# Fitting a minibinder to an RNA 2',3'-cyclic phosphodiesterase

A site that mixes arginines and histidines with aromatic rings poses an awkward chemical problem: a binder has to cover the nonpolar surface while compensating every polar group it takes out of water. Here that site belongs to an RNA 2',3'-cyclic phosphodiesterase from Pseudomonadota, and the binder is a helical protein of 65 residues.

Target sequence: MRTPGASSELPMNQPPQPSPDSARLFLALLPDAAVLEALAVHRDQWQWPAKVTRYAPADWHVTLHFIGSVARSRLEELRAALALPITPFALGWGRPELWPHGLAVLCPEVVPEALQRLHTQLGQALQPLGLRTDPRPFRPHFTLARHAQAARLPAQWPVFNWPVAGYALMESTGQAGQRYRVLQSYGPAV

Starting binder: GLSPADRAALDSIEEAIELTPSAELLASPDPSEEGKAARRWLRLNVEDILRDHGAKIKFSDLFSF

In silico complex, binder last:
């Protein structure tokens, strides 16, 4: 499948392809190496069915906002507008769950006020840009797998802490091997 | 069956738009204002993804509202 932003114009008589002029965007928290290691240990304690769609460790994230398709000409505007100050917070994990539509997820123990505030402030920043925000309740989580209806949860819940100091503007590329690309990181360096 | 574009669009929809367990927001024949907003949001984003992939599948093939 074609990658965004890389192609010249396609022939008009072909089935339409995703436009290289746009990027599918989202805002996310990205795990550091210690969190990735804890997630990998937890992932290996599930019993996965043969026909599950698992996310690779490089793709693990916690979505803050799905933004959707945006013209690439607007990326610099978005990078600037979404640069909000962040107060670091601790995010304790985790509660494994199977959601009814076949998602195997890991949820935080609680949603700290600072995380809820970050989500709200980013949502408010999206509105003057004319970008949609999901009106459903915010339910932060890692998605480990899709089509996981037959998976079995581990007997013990993982316990780890994620000191969160930043977030990122991400692109969903549609590419095998590089499903997500970081367009901008926000927050202080450690 | 499904074309490559249709399959790619479905994969993108499932990835980008994780359905919540709340059937009330998406299934009720007489939705609340919150349910109506969720349906509008879902429709707009699914239609964008289908269009971005040049999919032949329509929103009405996937959802009953």
């Amino acid at each position: 499948m074609r990658t965004p932003g890389a192609s010249s114009e396609l022939p008009m008589n072909q089935p339409p392809q995703p436009s290289p002029d746009s990027a599918r965007l989202f805002l996310a928290l990205l795990p550091d190496a210690a969190v990735l290691e804890a997630l990998a240990v937890h992932r290996d304690q599930w019993q996965w069915p043969a026909k599950v769609t698992r996310y690779a460790p490089a793709d693990w994230h916690v979505t803050l906002h799905f933004i959707g398709s945006v013209a690439r000409s607007r990326l610099e505007e978005l990078r600037a507008a979404l640069a909000l100050p962040i107060t670091p917070f601790a995010l304790g994990w985790g509660r494994p769950e199977l959601w009814p539509h076949g998602l195997a997820v890991l949820c935080p123990e609680v949603v700290p006020e600072a995380l809820q505030r970050l989500h709200t402030q980013l949502g408010q920043a999206l509105q003057p840009l004319g970008l949609r925000t999901d009106p459903r309740p915010f339910r932060p989580h890692f998605t480990l797998a899709r089509h996981a209806q037959a998976a079995r949860l581990p007997a013990q819940w993982p316990v780890f802490n994620w000191p969160v100091a930043g977030y990122a503007l991400m692109e969903s590329t549609g590419q095998a091997g590089q499903r997500y690309r970081v367009l901008q990181s926000y927050g202080p360096a450690v | 069956g499904l074309s490559p574009a249709d399959r790619a669009a479905l994969d993108s929809i499932e990835e980008a738009i994780e359905l919540t367990p709340s059937a009330e927001l998406l299934a009720s024949p007489d939705p609340s204002e919150e349910g109506k907003a969720a349906r509008r949001w879902l429709r707009l984003n699914v239609e964008d993804i289908l269009r971005d992939h040049g999919a032949k599948i329509k929103f009405s093939d996937l959802f009953s509202f």

The structures and their binding outcomes are all computed, not measured. Each candidate makes substitutions in the baseline, the best binder so far. Substituted residues are always the binder's, and the partners they contact are the target's.

## Helices 1 and 3 around the target's Phe66

The first candidate changes Ala16 to Gly, Glu34 to Arg and Asn45 to Lys. Ala16 and Asn45 rest against Phe66, Asn45 also hydrogen-bonds to Arg132, and Glu34 grazes Pro135 and Pro137. The set is predicted to weaken binding. In a shifted pose, Lys45 bonds to the Ile67 backbone instead, and the binder's Asp48 loses its salt bridge to Arg132. A positive side chain is probably a poor neighbour for that arginine.

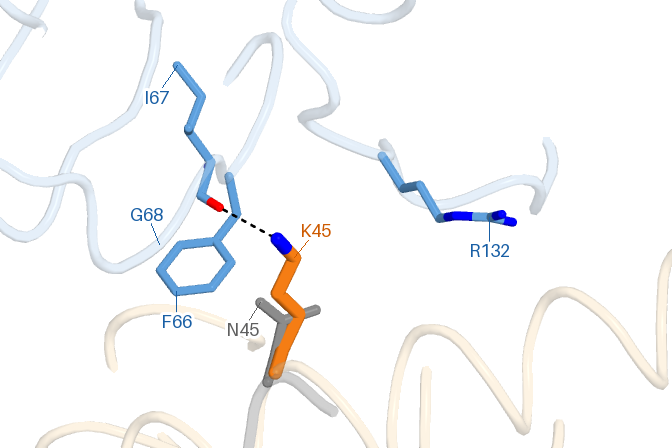
Asn45 to Lys, with the old side chain gray, the new one orange, and the target's Phe66, Ile67 and Arg132 blue. In every panel, a dashed line is a polar contact in that particular model; some don't hold up in repeat predictions, and the text doesn't count them.

Next come Asp11 to Trp and Ile49 to Tyr. Asp11 forms salt bridges with Arg146 and Arg179, while Ile49 lies against Arg24. Once these are made, the binder is expected to grip far more loosely than the baseline. Trp11 meets Pro15, Gly174 and Arg179, Tyr49 makes little contact, and the binder's Glu15 also lets go of Arg179. Aromatic bulk apparently cannot repay the lost charge pairing.

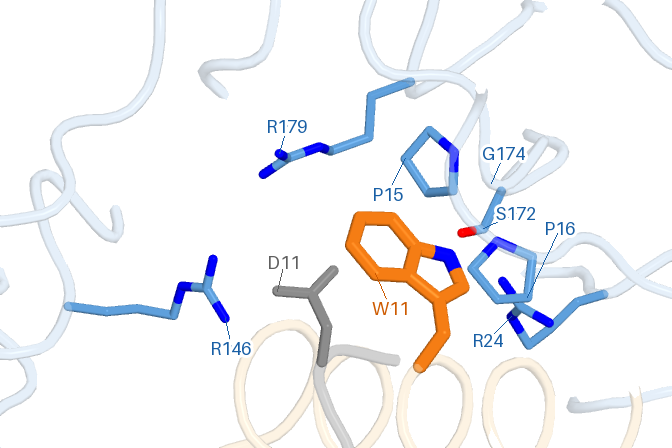
Asp11 to Trp, with the target's Pro15, Arg146, Gly174 and Arg179.

Leu19 to Met and Trp41 to Tyr replace a leucine touching His101 and a tryptophan spanning Phe66 and Asp134 through Arg136. Predicted affinity improves, and this becomes the baseline. The pose adjusts, seating Met19 among Phe26, Thr63, Phe66 and Tyr180, and Tyr41 along Arg132 through Pro135. Flexible methionine plausibly suits that aromatic pocket, though neither substitution is tested alone.

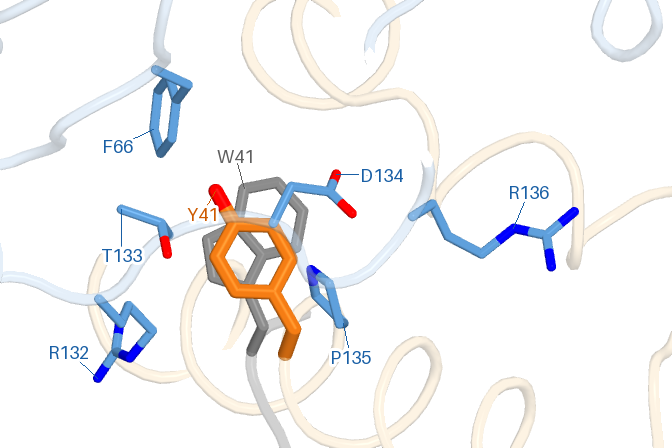
Trp41 to Tyr, with the target's Phe66 and its loop from Arg132 to Arg136.

Now take Ile13 to Arg, Glu14 to Asp and Glu34 to Gln. Ile13 has no regular partner, Glu14 engages Arg146 and His147, and Glu34 in this baseline pairs with Arg136. With these included, the binder is predicted to underperform the baseline badly. Arg13 sits near the like-charged Arg24, and Asp14 takes up Arg179 and Tyr180 as the binder's Glu15 loses its bonds to them. Repulsion and a displaced helix may both contribute.

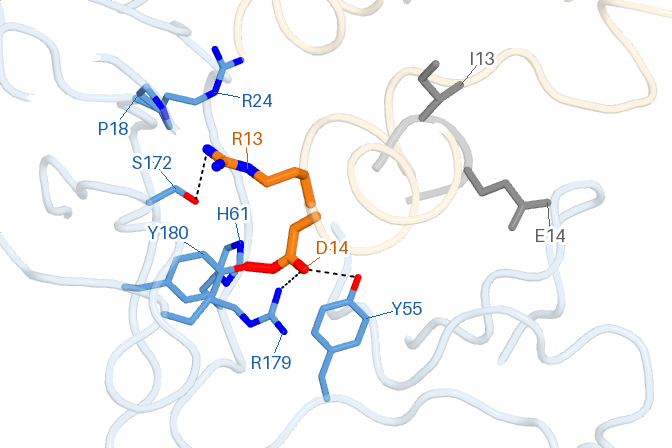
Glu14 to Asp and Ile13 to Arg, with the old binder laid onto the new pose beside the target's Arg24, Arg179 and Tyr180.

Another candidate combines Ala16 to Glu, Asn45 to Met and Ile57 to Glu. Ala16 and Asn45 touch Phe66, Asn45 bonds to Arg132, and Ile57 has no lasting contact. Grafting these onto the baseline greatly loosens its modelled grip. Glu16 gains Arg24 and Ser172, but the binder's Glu15 loses Ser172, and Met45 gives up the Arg132 bond. The new contacts seem to come at the expense of established ones.

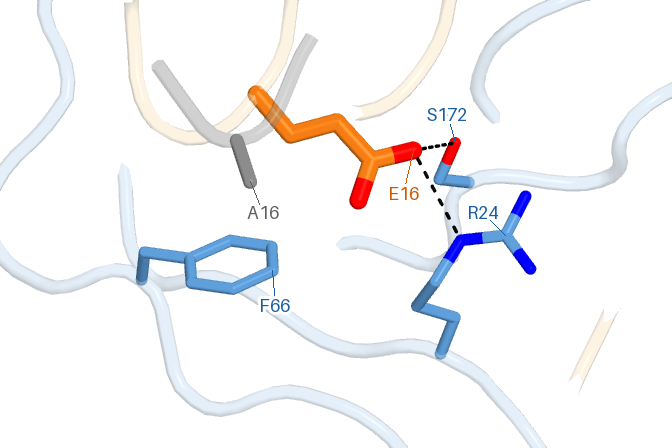
Ala16 to Glu, with the target's Arg24, Phe66 and Ser172.

## Helix 3 and the target's Arg132

Tyr41 to Leu, Asp48 to Asn and Ser60 to Gln alter, respectively, the ring lying along Arg132 through Pro135, an acid paired with Arg132, and an unengaged loop residue. Together they weaken predicted binding. Leu41 no longer reaches Pro135, Asn48 cannot form the salt bridge, and the binder's Leu44 and Asn45 lose Arg132 too. The acid may hold that arginine in place for its neighbours.

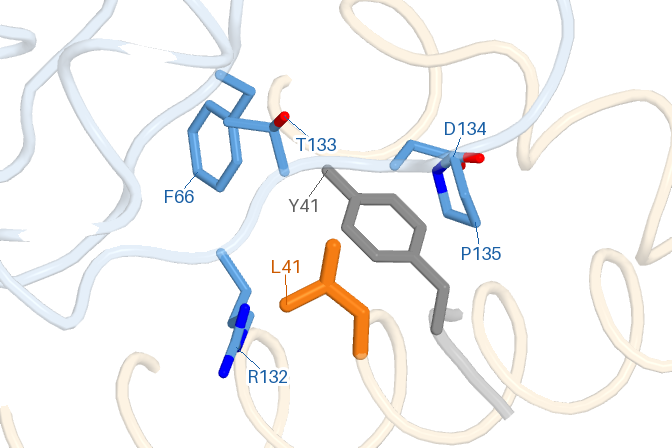
Tyr41 to Leu, with the target's Phe66 and Arg132 through Pro135.

Leu10 to Ile, Ala38 to Met and Asp48 to Leu follow. Leu10 has no consistent contact, Ala38 touches Arg136, and Asp48 pairs with Arg132. Once these are made, the expected grip is much looser than the baseline's. Met38 adds contact with Pro135, but the salt bridge goes, and the binder's Asn45 again loses its bond to Arg132. That repetition supports an organizing role for Asp48.

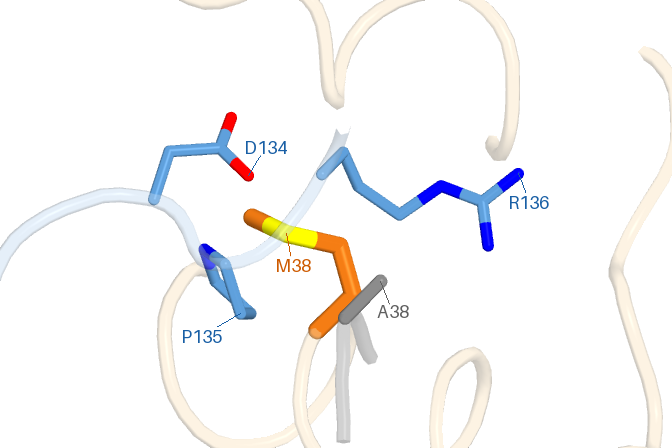
Ala38 to Met, with the target's Asp134, Pro135 and Arg136.

## Where helix 1 turns into helix 2

Consider Glu15 to Tyr, Thr20 to Val and Asn45 to Met. Glu15 bonds to Ser172, Arg179 and Tyr180; the other two touch Phe66, with Asn45 also holding Arg132. Computed affinity falls sharply. Tyr15 finds Tyr55, Arg146 and Arg179, but the pose moves and the binder's Asp11 loses its salt bridges. A neutral ring probably serves these arginines less well than carboxylates do.

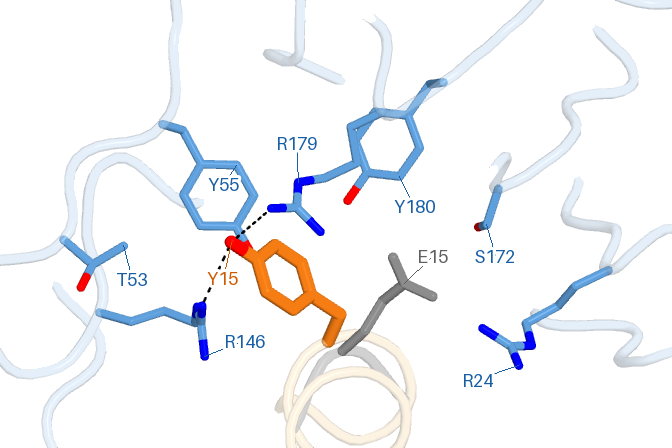
Glu15 to Tyr, with the target's Tyr55, Arg146, Ser172, Arg179 and Tyr180.

Pro21 to Asp and Asn45 to Ile replace a proline resting on Asp134 and Arg136 and the amide bonded to Arg132. As long as both are present, the binder is predicted to trail the baseline by a wide margin. Asp21 reaches Trp99 and His141, while Ile45 touches Arg132 without a hydrogen bond. The binder's Asp11 again loses its salt bridges, suggesting a disturbance that travels along helix 1.

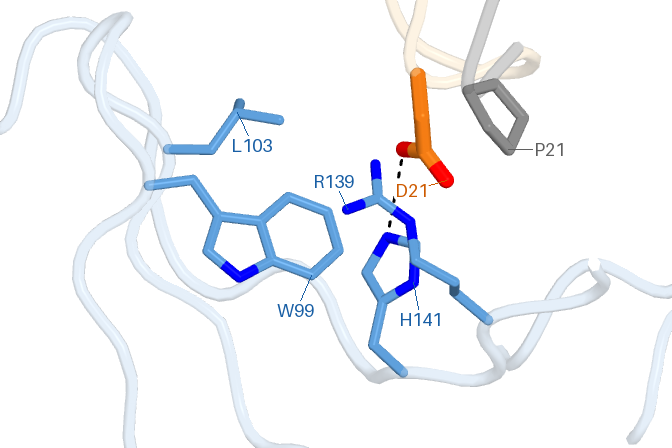
Pro21 to Asp, with the old binder laid onto the new pose beside the target's Trp99, Arg139 and His141.

Then come Glu18 to Trp, Ala23 to Ser and Ala27 to Trp. Glu18 nestles against Tyr55, Leu103, His141 and Thr143, Ala23 brushes His101, and Ala27 meets Pro100. Adding these loosens the modelled grip severely. Trp18 lies against His101 instead, neither Ser23 nor Trp27 keeps a partner, and the binder's Met19 leaves Phe26 and Thr63. The indole at position 18 is probably too large for the recess.

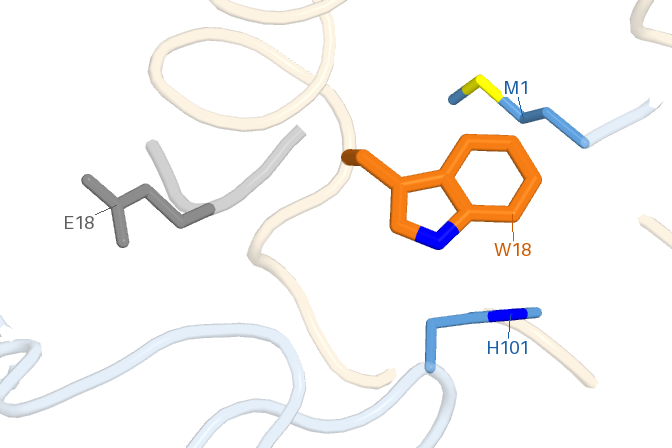
Glu18 to Trp, with the old binder laid onto the new pose and the target's Met1 and His101.

## The target's Arg136 loop and its surroundings

Leu10 to Phe, Asp30 to Tyr and Ala38 to Val involve one unengaged residue and two that meet Arg136, Asp30 through a salt bridge. The combination greatly weakens predicted binding. Neither new ring finds a partner, Val38 adds Pro135, and the binder's Ser22 and Glu24 lose Asp134 and Arg136, respectively. Eroding the polar contacts around this loop is the likely cost.

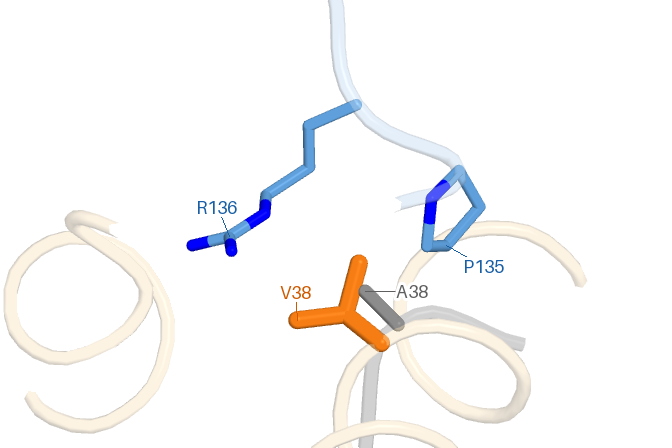
Ala38 to Val, with the target's Pro135 and Arg136.

Glu24 to Leu and Asn45 to His replace an acid bridging Arg136 and Arg139 and the amide beside Phe66 and Arg132. Once both are made, the binder is expected to grip about as tightly as the baseline, which stays in place. Leu24 lies against Trp99, Pro100 and Arg139, perhaps offsetting the lost salt bridges. His45 keeps the Arg132 hydrogen bond that lysine, methionine and isoleucine lose, which may be why it is tolerated.

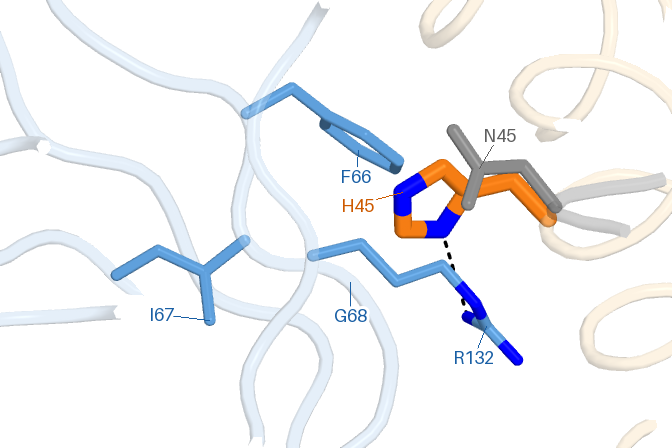
Asn45 to His, with the target's Phe66, Ile67, Gly68 and Arg132.

The next candidate carries Glu18 to Asp, Ala23 to Ser and Asp52 to Thr. Glu18 occupies the recess by Leu103, His141 and Thr143, Ala23 skims His101, and Asp52 bonds to Ser69. Predicted affinity improves, and all three enter the baseline. Asp18 keeps the backbone bond with His141 and adds hydrogen bonds to His141 and Thr143, while Ser23 and Thr52 make only glancing contact. The shorter acid is the likeliest contributor, though its effect is not isolated.

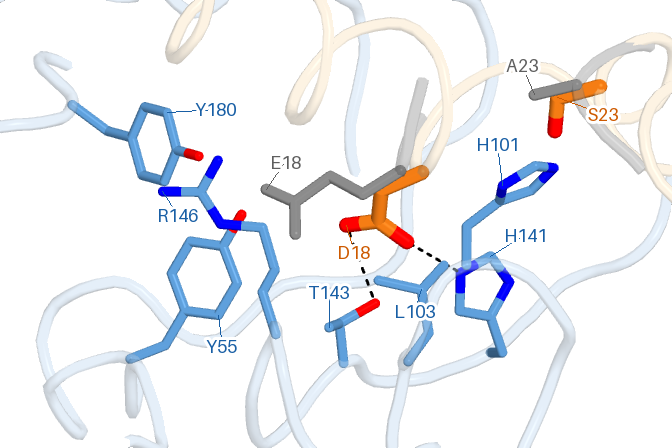
Glu18 to Asp and Ala23 to Ser, with the target's His101, Leu103, His141 and Thr143.

Ser22 to Glu and Ala27 to Trp enlarge a serine bonded to Asp134 and an alanine touching Pro100. With this pair included, the binder is predicted to fall far short of the baseline. Glu22 moves to Trp99, Pro100 and Arg139, Trp27 meets His101, and the binder's Asp18 loses a hydrogen bond to His141. Extra bulk, or repulsion from the target's Asp134, may drive the shift.

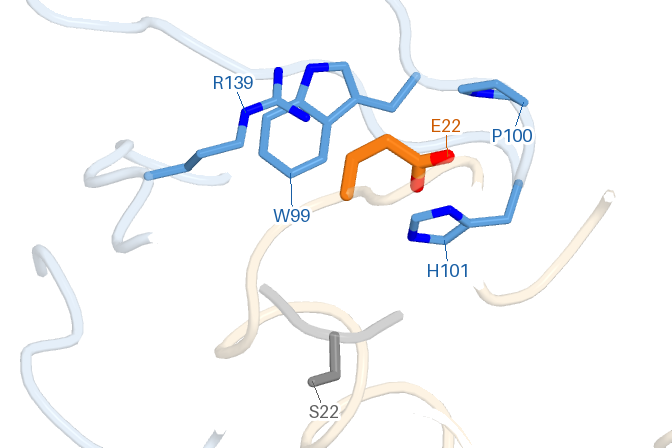
Ser22 to Glu, with the old binder laid onto the new pose beside the target's Trp99, Pro100 and Arg139.

Ile17 to Tyr and Ala37 to Phe put rings where isoleucine grazes His101 and alanine sits against Pro135. Grafting them onto the baseline is predicted to loosen its grip greatly. The binder cannot be placed reliably, so contacts do not explain this result.

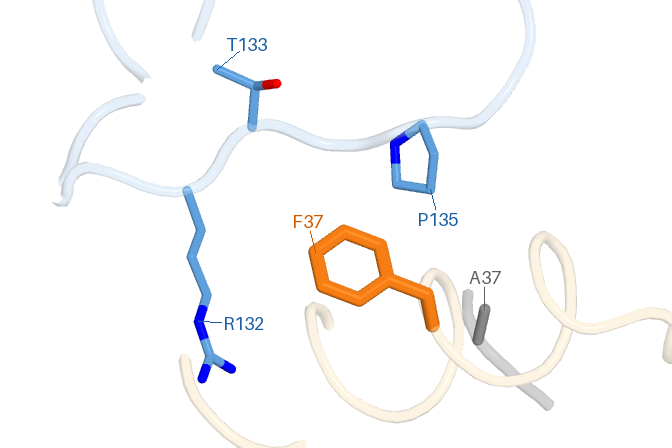
Ala37 to Phe, with the target's Arg132, Thr133 and Pro135.

## The whole interface

The best design carries Leu19 to Met, Trp41 to Tyr, Glu18 to Asp, Ala23 to Ser and Asp52 to Thr. Its interface is confidently modelled, and its predicted binding is far better than the starting binder's.

Final binder: GLSPADRAALDSIEEAIDMTPSSELLASPDPSEEGKAARRYLRLNVEDILRTHGAKIKFSDLFSF

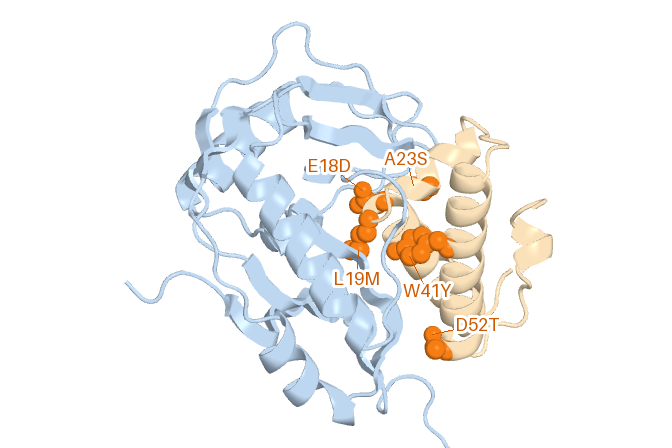
The final complex, with the target pale blue, the binder pale orange, and side chains that differ from the start as orange spheres.

The predictions favor an acidic binder face around a compact nonpolar centre. On helix 1, that means Asp11, Glu14 and Glu15 facing the target's Arg146 and Arg179, a short acid at 18 for its His141 and Thr143, and a flexible nonpolar side chain at 19 for its aromatic pocket. Further along, they favor a small hydrogen-bonding residue at 22 and acids near the target's Arg136 at 24 and 30, although 24 tolerates leucine. On helix 3, they favor tyrosine at 41, with a hydrogen-bonding group at 45 and an acid at 48 sharing the target's Arg132.

Because the substitutions come in groups, these assignments remain inferences. Still, the predictions argue against adding positive charge near the target's arginines, trading its salt bridges for aromatic bulk, or enlarging the binder's close-fitting alanines at 16, 27, 37 and 38.